# Fitting a minibinder to a Streptomyces WXG100 protein

The binder covers a long, largely hydrophobic surface on the helices of a Streptomyces WXG100 family type VII secretion target. Leucines and aromatic rings run along this strip, and charged and polar residues border it. The binder, a 76-residue miniprotein, lays two helices against it.

Target sequence: MAGDGMKGADTSQLRTLSKTFGHQHTNLHELITALNNATKTSPSYWKGPRADRFRDDWEELRPTLSKFVDSLERARKETNSAAEANDQING

Starting binder: MDEGSEEEAIEFLELFLQIMEELMEIFKNNGSILAEEVFKSMIKLLIRYFGPEIARKVYDRIDERFEEERKKYEEE

The two are predicted to dock like this:
Amino acid sequence: MAGDGMKGADTSQLRTLSKTFGHQHTNLHELITALNNATKTSPSYWKGPRADRFRDDWEELRPTLSKFVDSLERARKETNSAAEANDQING
Amino acid sequence: MDEGSEEEAIEFLELFLQIMEELMEIFKNNGSILAEEVFKSMIKLLIRYFGPEIARKVYDRIDERFEEERKKYEEE
Repeated sequence: MAGDGMKGADTSQLRTLSKTFGHQHTNLHELITALNNATKTSPSYWKGPRADRFRDDWEELRPTLSKFVDSLERARKETNSAAEANDQING
Repeated sequence: MDEGSEEEAIEFLELFLQIMEELMEIFKNNGSILAEEVFKSMIKLLIRYFGPEIARKVYDRIDERFEEERKKYEEE
């Protein structure tokens, strides 16, 4: 009895966490897309070797940021699947 | 034609800052080390290409949140 009460995640908490990851993924994905588009048009008003180096440095960072955004979607799926499994098992 | 793009440069910086703010929110909520590392990389870009004054303002905003957590820790 004493060691028993903390088993299993609350399905409602898992679904809330999944929703949070989804919002974070969507928001960040949209911002990155907008910034990437702005970077691609920036040569029309921001020119020179320093501007070119900034665009290169951003392109170097962008895959890491994209990987993080992907991890948010994976976390959304995993927490949602865990919530669904809890519902099926706890019947 | 191309010199009239101060507004586009401001929009660019705004997007950059919004990404940094979102990363900090995720770090605050989830403790993501990767979000913190990307945030630090973006601070370095701010310093290098936009100057230390802009980078300091962004860093100070975030440092206030970390200092609040450190003070809470130190009160023990």

Binder helix 1 runs from target Y45, past L35 and L31, to Q24. Helix 2 returns across target F68, L65 and L61 toward D57, F54 and the loop residue W46.

All structures here are computed models, so every effect on binding is a prediction and not a measurement. Each variant is compared with its parent, the best design so far, and replaces it only by improving on it.

## Variant 1: E8K + A9I

E8K + A9I is expected to be a stronger binder than the starting design. On binder helix 1, position 8 rests against target Y45 as either glutamate or lysine. A9 only grazes that ring, whereas I9 reaches both target Y45 and W46, and binder F50 gains contact with target F54. Better hydrophobic cover of these rings is a plausible cause, though the two substitutions cannot be credited separately. This variant becomes the parent.

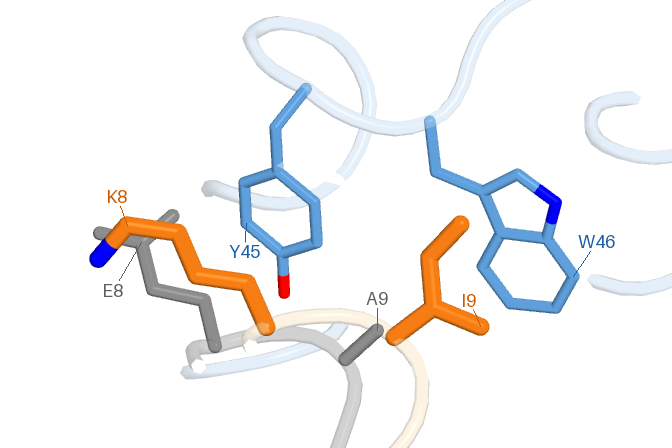
Binder substitutions E8K and A9I beside target Y45 and W46, with old side chains in gray, new ones in orange and target residues in blue. These views use one predicted model apiece and draw its polar contacts as dashes; only those that persist from model to model count as bonds in the text.

## Variant 2: I19Y + L23Q

With I19Y + L23Q, the design is far inferior by the score. In the parent's helix 1, I19 lies against target L31, I32 and L35, and L23 against target L65 and F68. The variant has no reliable modeled placement. Tyrosine may crowd the first patch, and glutamine brings a polar amide to the second, so either could be responsible.

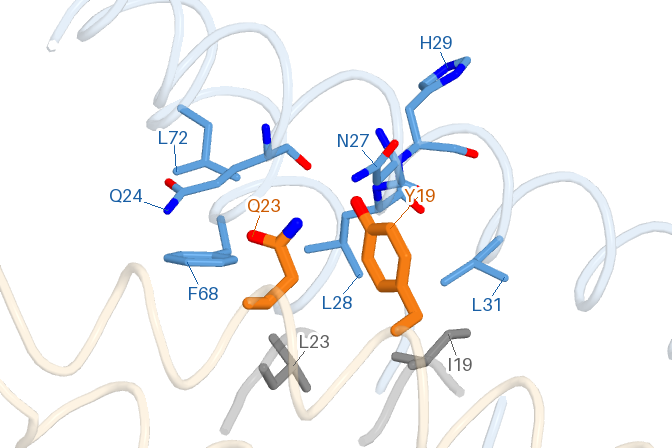
I19Y and L23Q, laid onto the parent's pose, near target L28, L31 and F68.

## Variant 3: Y49F

Y49F is expected to be a much weaker binder. Binder Y49, on helix 2, touches target R50, R53, F54 and D57 and hydrogen-bonds to D57. Phenylalanine keeps the contacts with R50 and F54, including a backbone hydrogen bond to R50, but loses R53 and D57. Since only a hydroxyl has been removed, its bond to the aspartate probably helps hold the ring in this charged neighborhood.

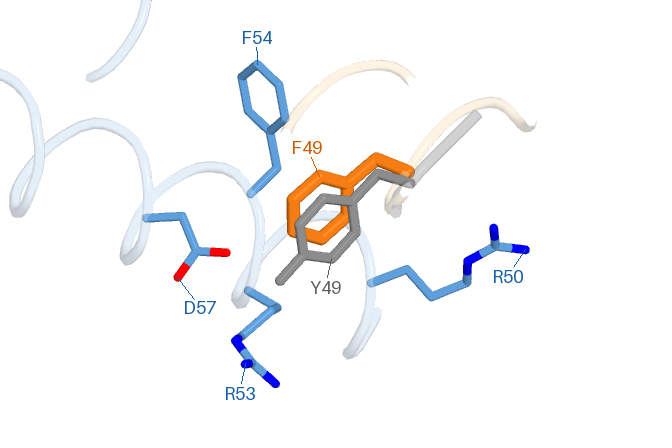
Y49F among target R50, R53, F54 and D57.

## Variant 4: S5T + I26T + M42F + Y49T

The score rates S5T + I26T + M42F + Y49T as far inferior. In the parent, binder S5 hydrogen-bonds to the backbone of target Y45, I26 meets target Q24 and F68, and M42 brushes target W58 and L61. No dependable complex emerges. Threonine at 49 is probably too short to reach target D57, but the other substitutions may also contribute.

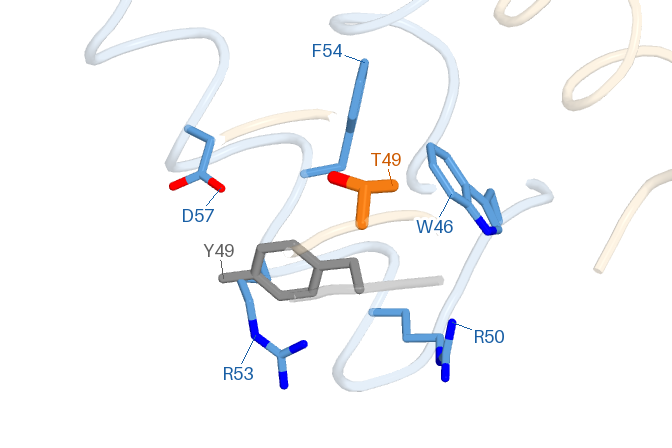
Y49T with target W46, R50, R53, F54 and D57.

## Variant 5: K8E + L23A

K8E + L23A is expected to bind much more weakly, and its position on the target is uncertain. Binder position 8, beside target Y45, returns to the glutamate that the starting design accommodates. That makes L23A the likelier cause, since a methyl group cannot fill the space leucine occupies against target L65 and F68. The charge reversal cannot be excluded, however.

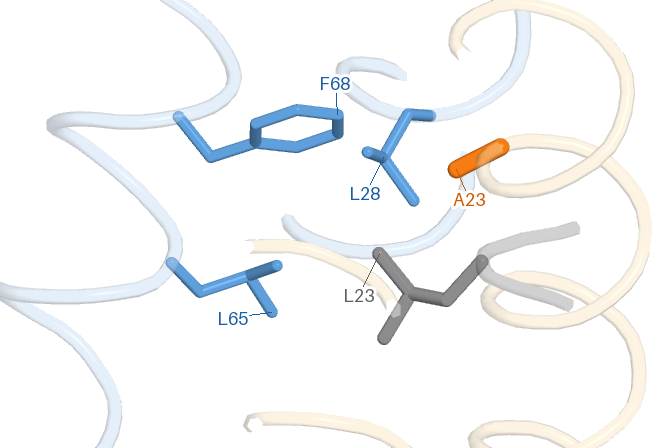
L23A, laid onto the parent's pose, facing target L28, L65 and F68.

## Variant 6: K8F

By the score, K8F is far inferior to its parent. Binder K8 touches only target Y45, while phenylalanine also reaches A38, S42 and W46. Its neighbors give way: binder I9 loses target Y45, and binder F12 loses target A38 and T39, although binder F16 gains target L35. The new ring appears to compete for surface that is already well covered, so extra contact at one position need not help the whole interface.

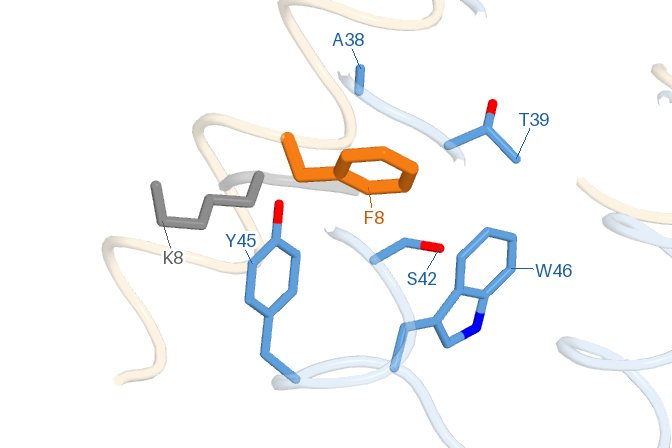
K8F beside target A38, T39, S42, Y45 and W46.

## Variant 7: F12I + N30S

F12I + N30S is about level with the parent by the score. On binder helix 1, F12 sits among target L35, A38, T39, W46 and F54, and isoleucine retains all but T39. Serine at binder position 30 gives up asparagine's hydrogen bond to target Q24. The pair is tolerated here, perhaps because most of the hydrophobic contact survives, but it is not carried forward.

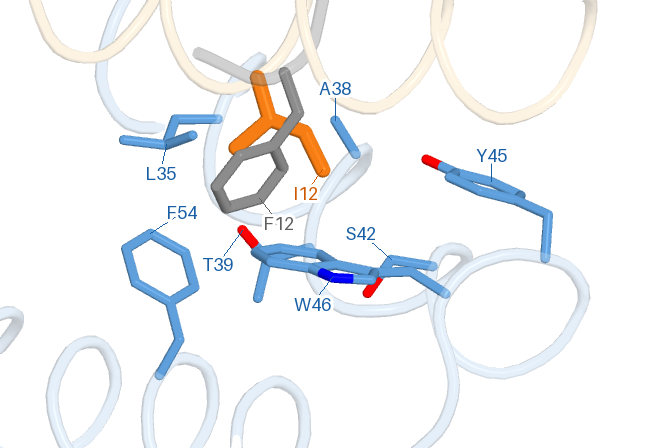
F12I among target L35, A38, T39, W46 and F54.

## Variant 8: K8A + I19L + I26V + Y49L

A much weaker binder is expected from K8A + I19L + I26V + Y49L. Binder positions 8 and 26 keep their partners with smaller side chains. Leucine at 19 keeps target L31 but trades I32 and L35 for W58. Leucine at 49 touches target W46 and F54 and has no bond to D57. Nearby packing shifts too, with binder L23 leaving target L65 for L28. The missing D57 bond echoes Y49F, though it may be only part of the cause.

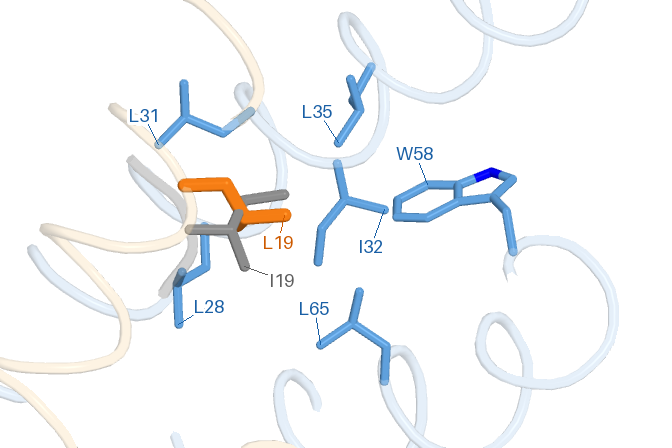
I19L near target L28, L31, I32, L35, W58 and L65.

## Variant 9: V38L

V38L is expected to be a stronger binder. From binder helix 2, valine reaches only target L65, while leucine extends to T64 and F68 as well. The additional carbon seems to fill spare room with suitably nonpolar material, and leucine is also generally more comfortable in a helix. This lone substitution accounts for the gain and joins E8K + A9I in the new parent.

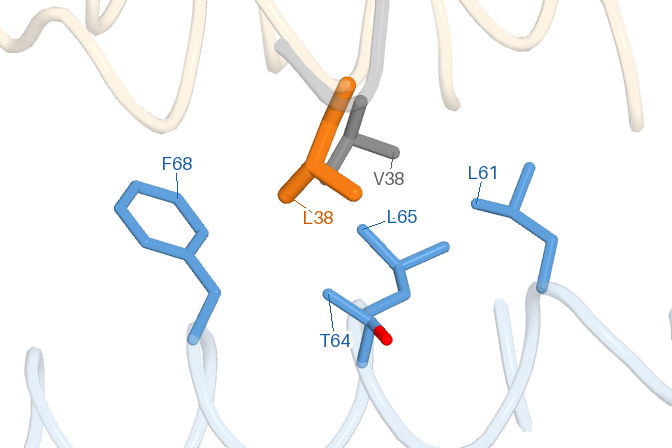
V38L against target L61, T64, L65 and F68.

## Variant 10: I19F + L38V + M42V + F50K

I19F + L38V + M42V + F50K proves far inferior by the score, with no trustworthy pose. Binder position 19 puts a bulky ring where isoleucine fits against target L28, L31, I32 and L35. L38V undoes the preceding gain, M42V shortens a marginal contact with target W58 and L61, and F50K replaces a ring against target W46 and F54 with a charged chain. Their individual costs cannot be separated.

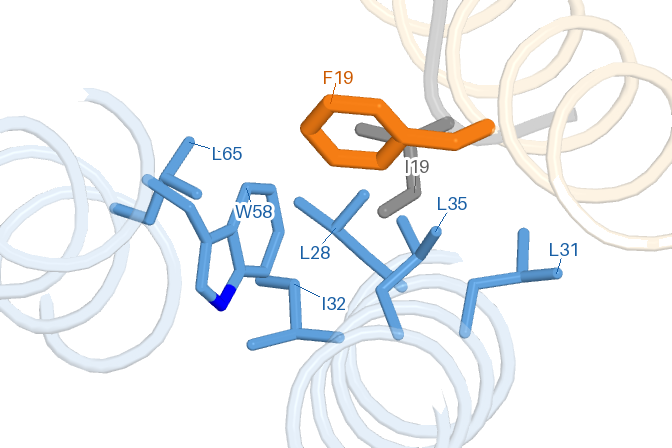
I19F near target L28, L31, I32, L35, W58 and L65.

## Variant 11: S32T + L34P + A35E + L38F

For S32T + L34P + A35E + L38F, the expectation is much weaker binding. In the parent all these binder positions meet target F68, though S32, in the loop, barely does. The variant cannot be placed with confidence. Proline may distort the beginning of helix 2, glutamate brings charge to an aromatic face, and phenylalanine may overfill the space that leucine suits.

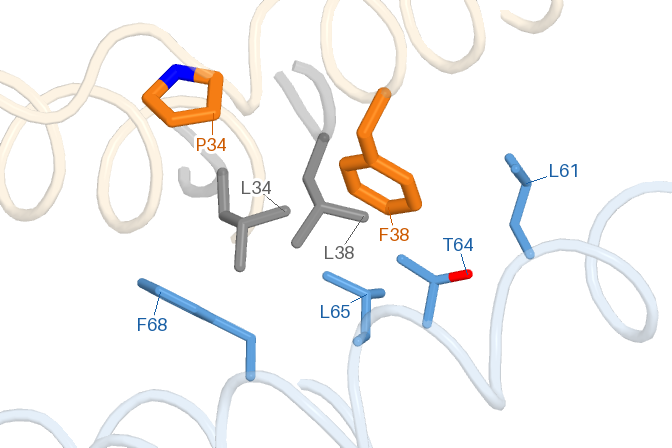
L34P and L38F near target L61, T64, L65 and F68.

## Variant 12: F12I

On its own, F12I is far inferior by the score. Binder I12 now touches only target L31 and L35, losing phenylalanine's contacts with A38, T39, W46 and F54. The same substitution is tolerated in variant 7, which also carries N30S and has valine at binder position 38. The contacts do not explain why the two settle differently, but isoleucine is evidently an unreliable replacement.

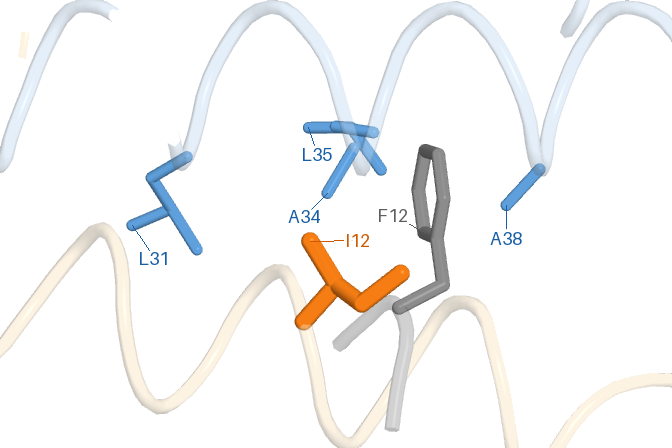
F12I, with the parent laid onto the new pose, near target L31, A34, L35 and A38.

## Variant 13: A35L + Y49L

A35L + Y49L is expected to be a far weaker binder and yields no convincing complex. Binder A35 lies against target F68, where leucine may be too large. Leucine at 49 cannot reproduce tyrosine's side-chain hydrogen bond to target D57, and the parent's bond from this position to the target R53 backbone is also at risk. This fits the earlier results at 49 without clearing A35L.

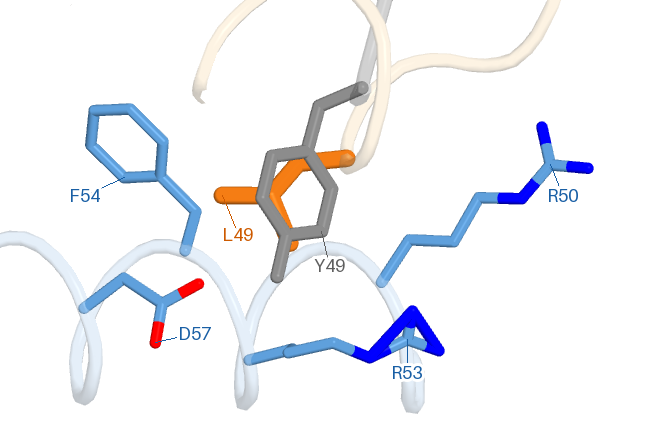
Y49L beside target R50, R53, F54 and D57.

## Variant 14: F12A

The score finds F12A far inferior, and the binder's placement becomes uncertain. Alanine removes the entire ring that spans target L35, A38, T39, W46 and F54. With nothing else changed, this suggests that binder F12 is an anchor for helix 1.

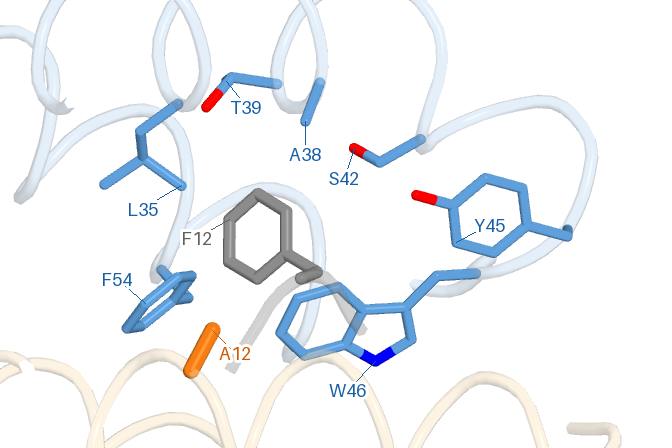
F12A, laid onto the parent's pose, facing target L35, A38, T39, W46 and F54.

## Variant 15: E22T + L34F + L38Q + F50Y

E22T + L34F + L38Q + F50Y is expected to be a weaker binder. Binder position 22 still touches target L28, and phenylalanine at 34 adds target T64 to its F68 contact. However, glutamine at 38 loses target F68, and tyrosine at 50 leaves target W46 and F54, only skimming R50. Polar groups at these two hydrophobic sites plausibly outweigh the added contact.

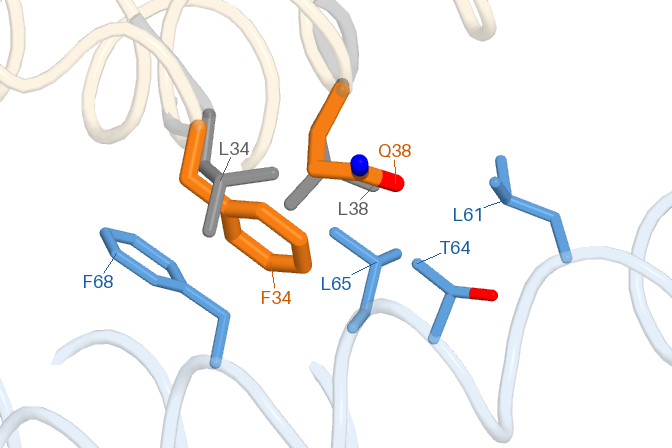
L34F and L38Q beside target L61, T64, L65 and F68.

## Variant 16: F12Y + L38M + Y49D + F50Y

Much weaker binding is expected for F12Y + L38M + Y49D + F50Y, which has no well-defined pose. Binder positions 12 and 50 each gain a hydroxyl near target W46 and F54, and flexible methionine replaces the leucine against target T64, L65 and F68. Aspartate at 49 puts a negative charge near target D57, where repulsion could replace a hydrogen bond. No single cause can be assigned.

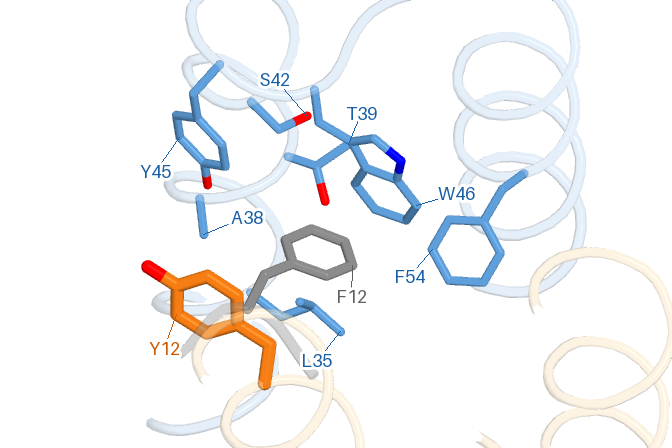
F12Y, laid onto the parent's pose, among target L35, A38, T39, W46 and F54.

## Variant 17: F12Y

F12Y alone is far inferior by the score. The binder shifts, and its Y12 lies on target L31, A34, L35 and A38, away from T39, W46 and F54. Binder K8 and I9 both lose target Y45, while I9, L13 and F16 find new partners. The original pocket seems to lack room or a polar partner for the hydroxyl, the very group that appears valuable at binder position 49.

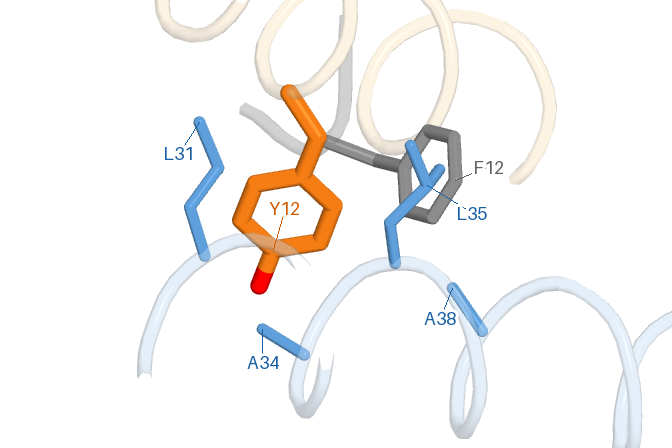
F12Y, with the parent laid onto the new pose, near target L31, A34, L35 and A38.

## Variant 18: E6N + I10R + S41K + L46V

E6N + I10R + S41K + L46V is superior by the score. Binder positions 6, 10 and 46 make no consistent target contact before or after, and position 41 on helix 2 touches target L61 as either serine or lysine. Elsewhere, binder F12 gains target S42 and binder F16 gains target W58. Subtle repacking or the more positive charge could help, but the contacts single out no substitution. The whole set is kept.

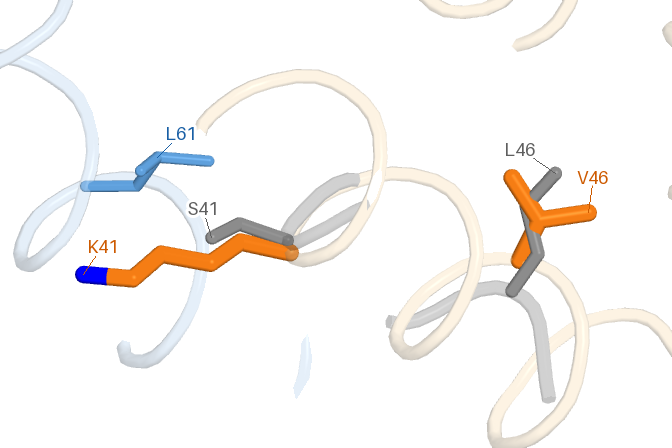
S41K and L46V with target L61.

## The resulting design

Variant 18 is the best overall, carrying E6N + E8K + A9I + I10R + V38L + S41K + L46V. It is expected to be a much stronger binder than the starting design, and its interface is modeled with confidence.

Final binder: MDEGSNEKIREFLELFLQIMEELMEIFKNNGSILAEELFKKMIKLVIRYFGPEIARKVYDRIDERFEEERKKYEEE

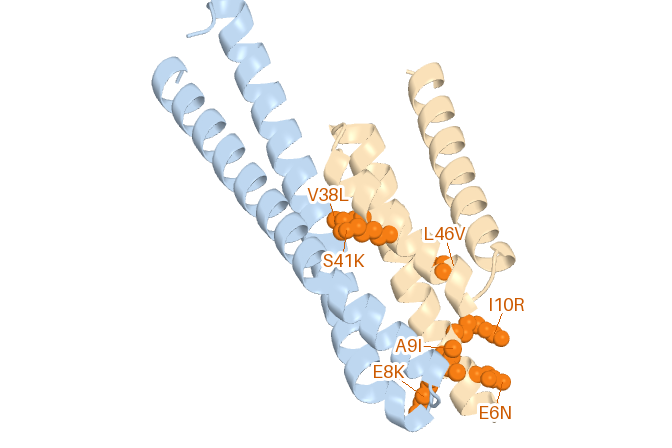
The final complex, with the target in pale blue, the binder in pale orange and side chains that differ from the start as orange spheres.

## What this target wants

The predictions favor closely fitted hydrophobic side chains along the strip, with a precise polar contact at its edge. The clearest evidence concerns binder positions 12, 38 and 49. Position 12 prefers phenylalanine among target L35, A38, T39, W46 and F54. Position 38 prefers leucine to valine against target T64, L65 and F68. Position 49 prefers tyrosine, hydrogen-bonded to target D57, which also forms a salt bridge with binder R48.

Combined substitutions give less direct support for K8 and I9 at the target's Y45 and W46 loop, I19 against target L31, I32 and L35, L23 against target L65 and F68, and F50 against target W46 and F54.

The predictions argue against shrinking binder F12 or adding a hydroxyl to it, removing the hydroxyl of Y49, and crowding the neighbors with phenylalanine at position 8. More tentatively, they disfavor polar side chains at binder positions 23, 38 and 50, aromatic rings at 19, and proline or added bulk where helix 2 first meets target F68.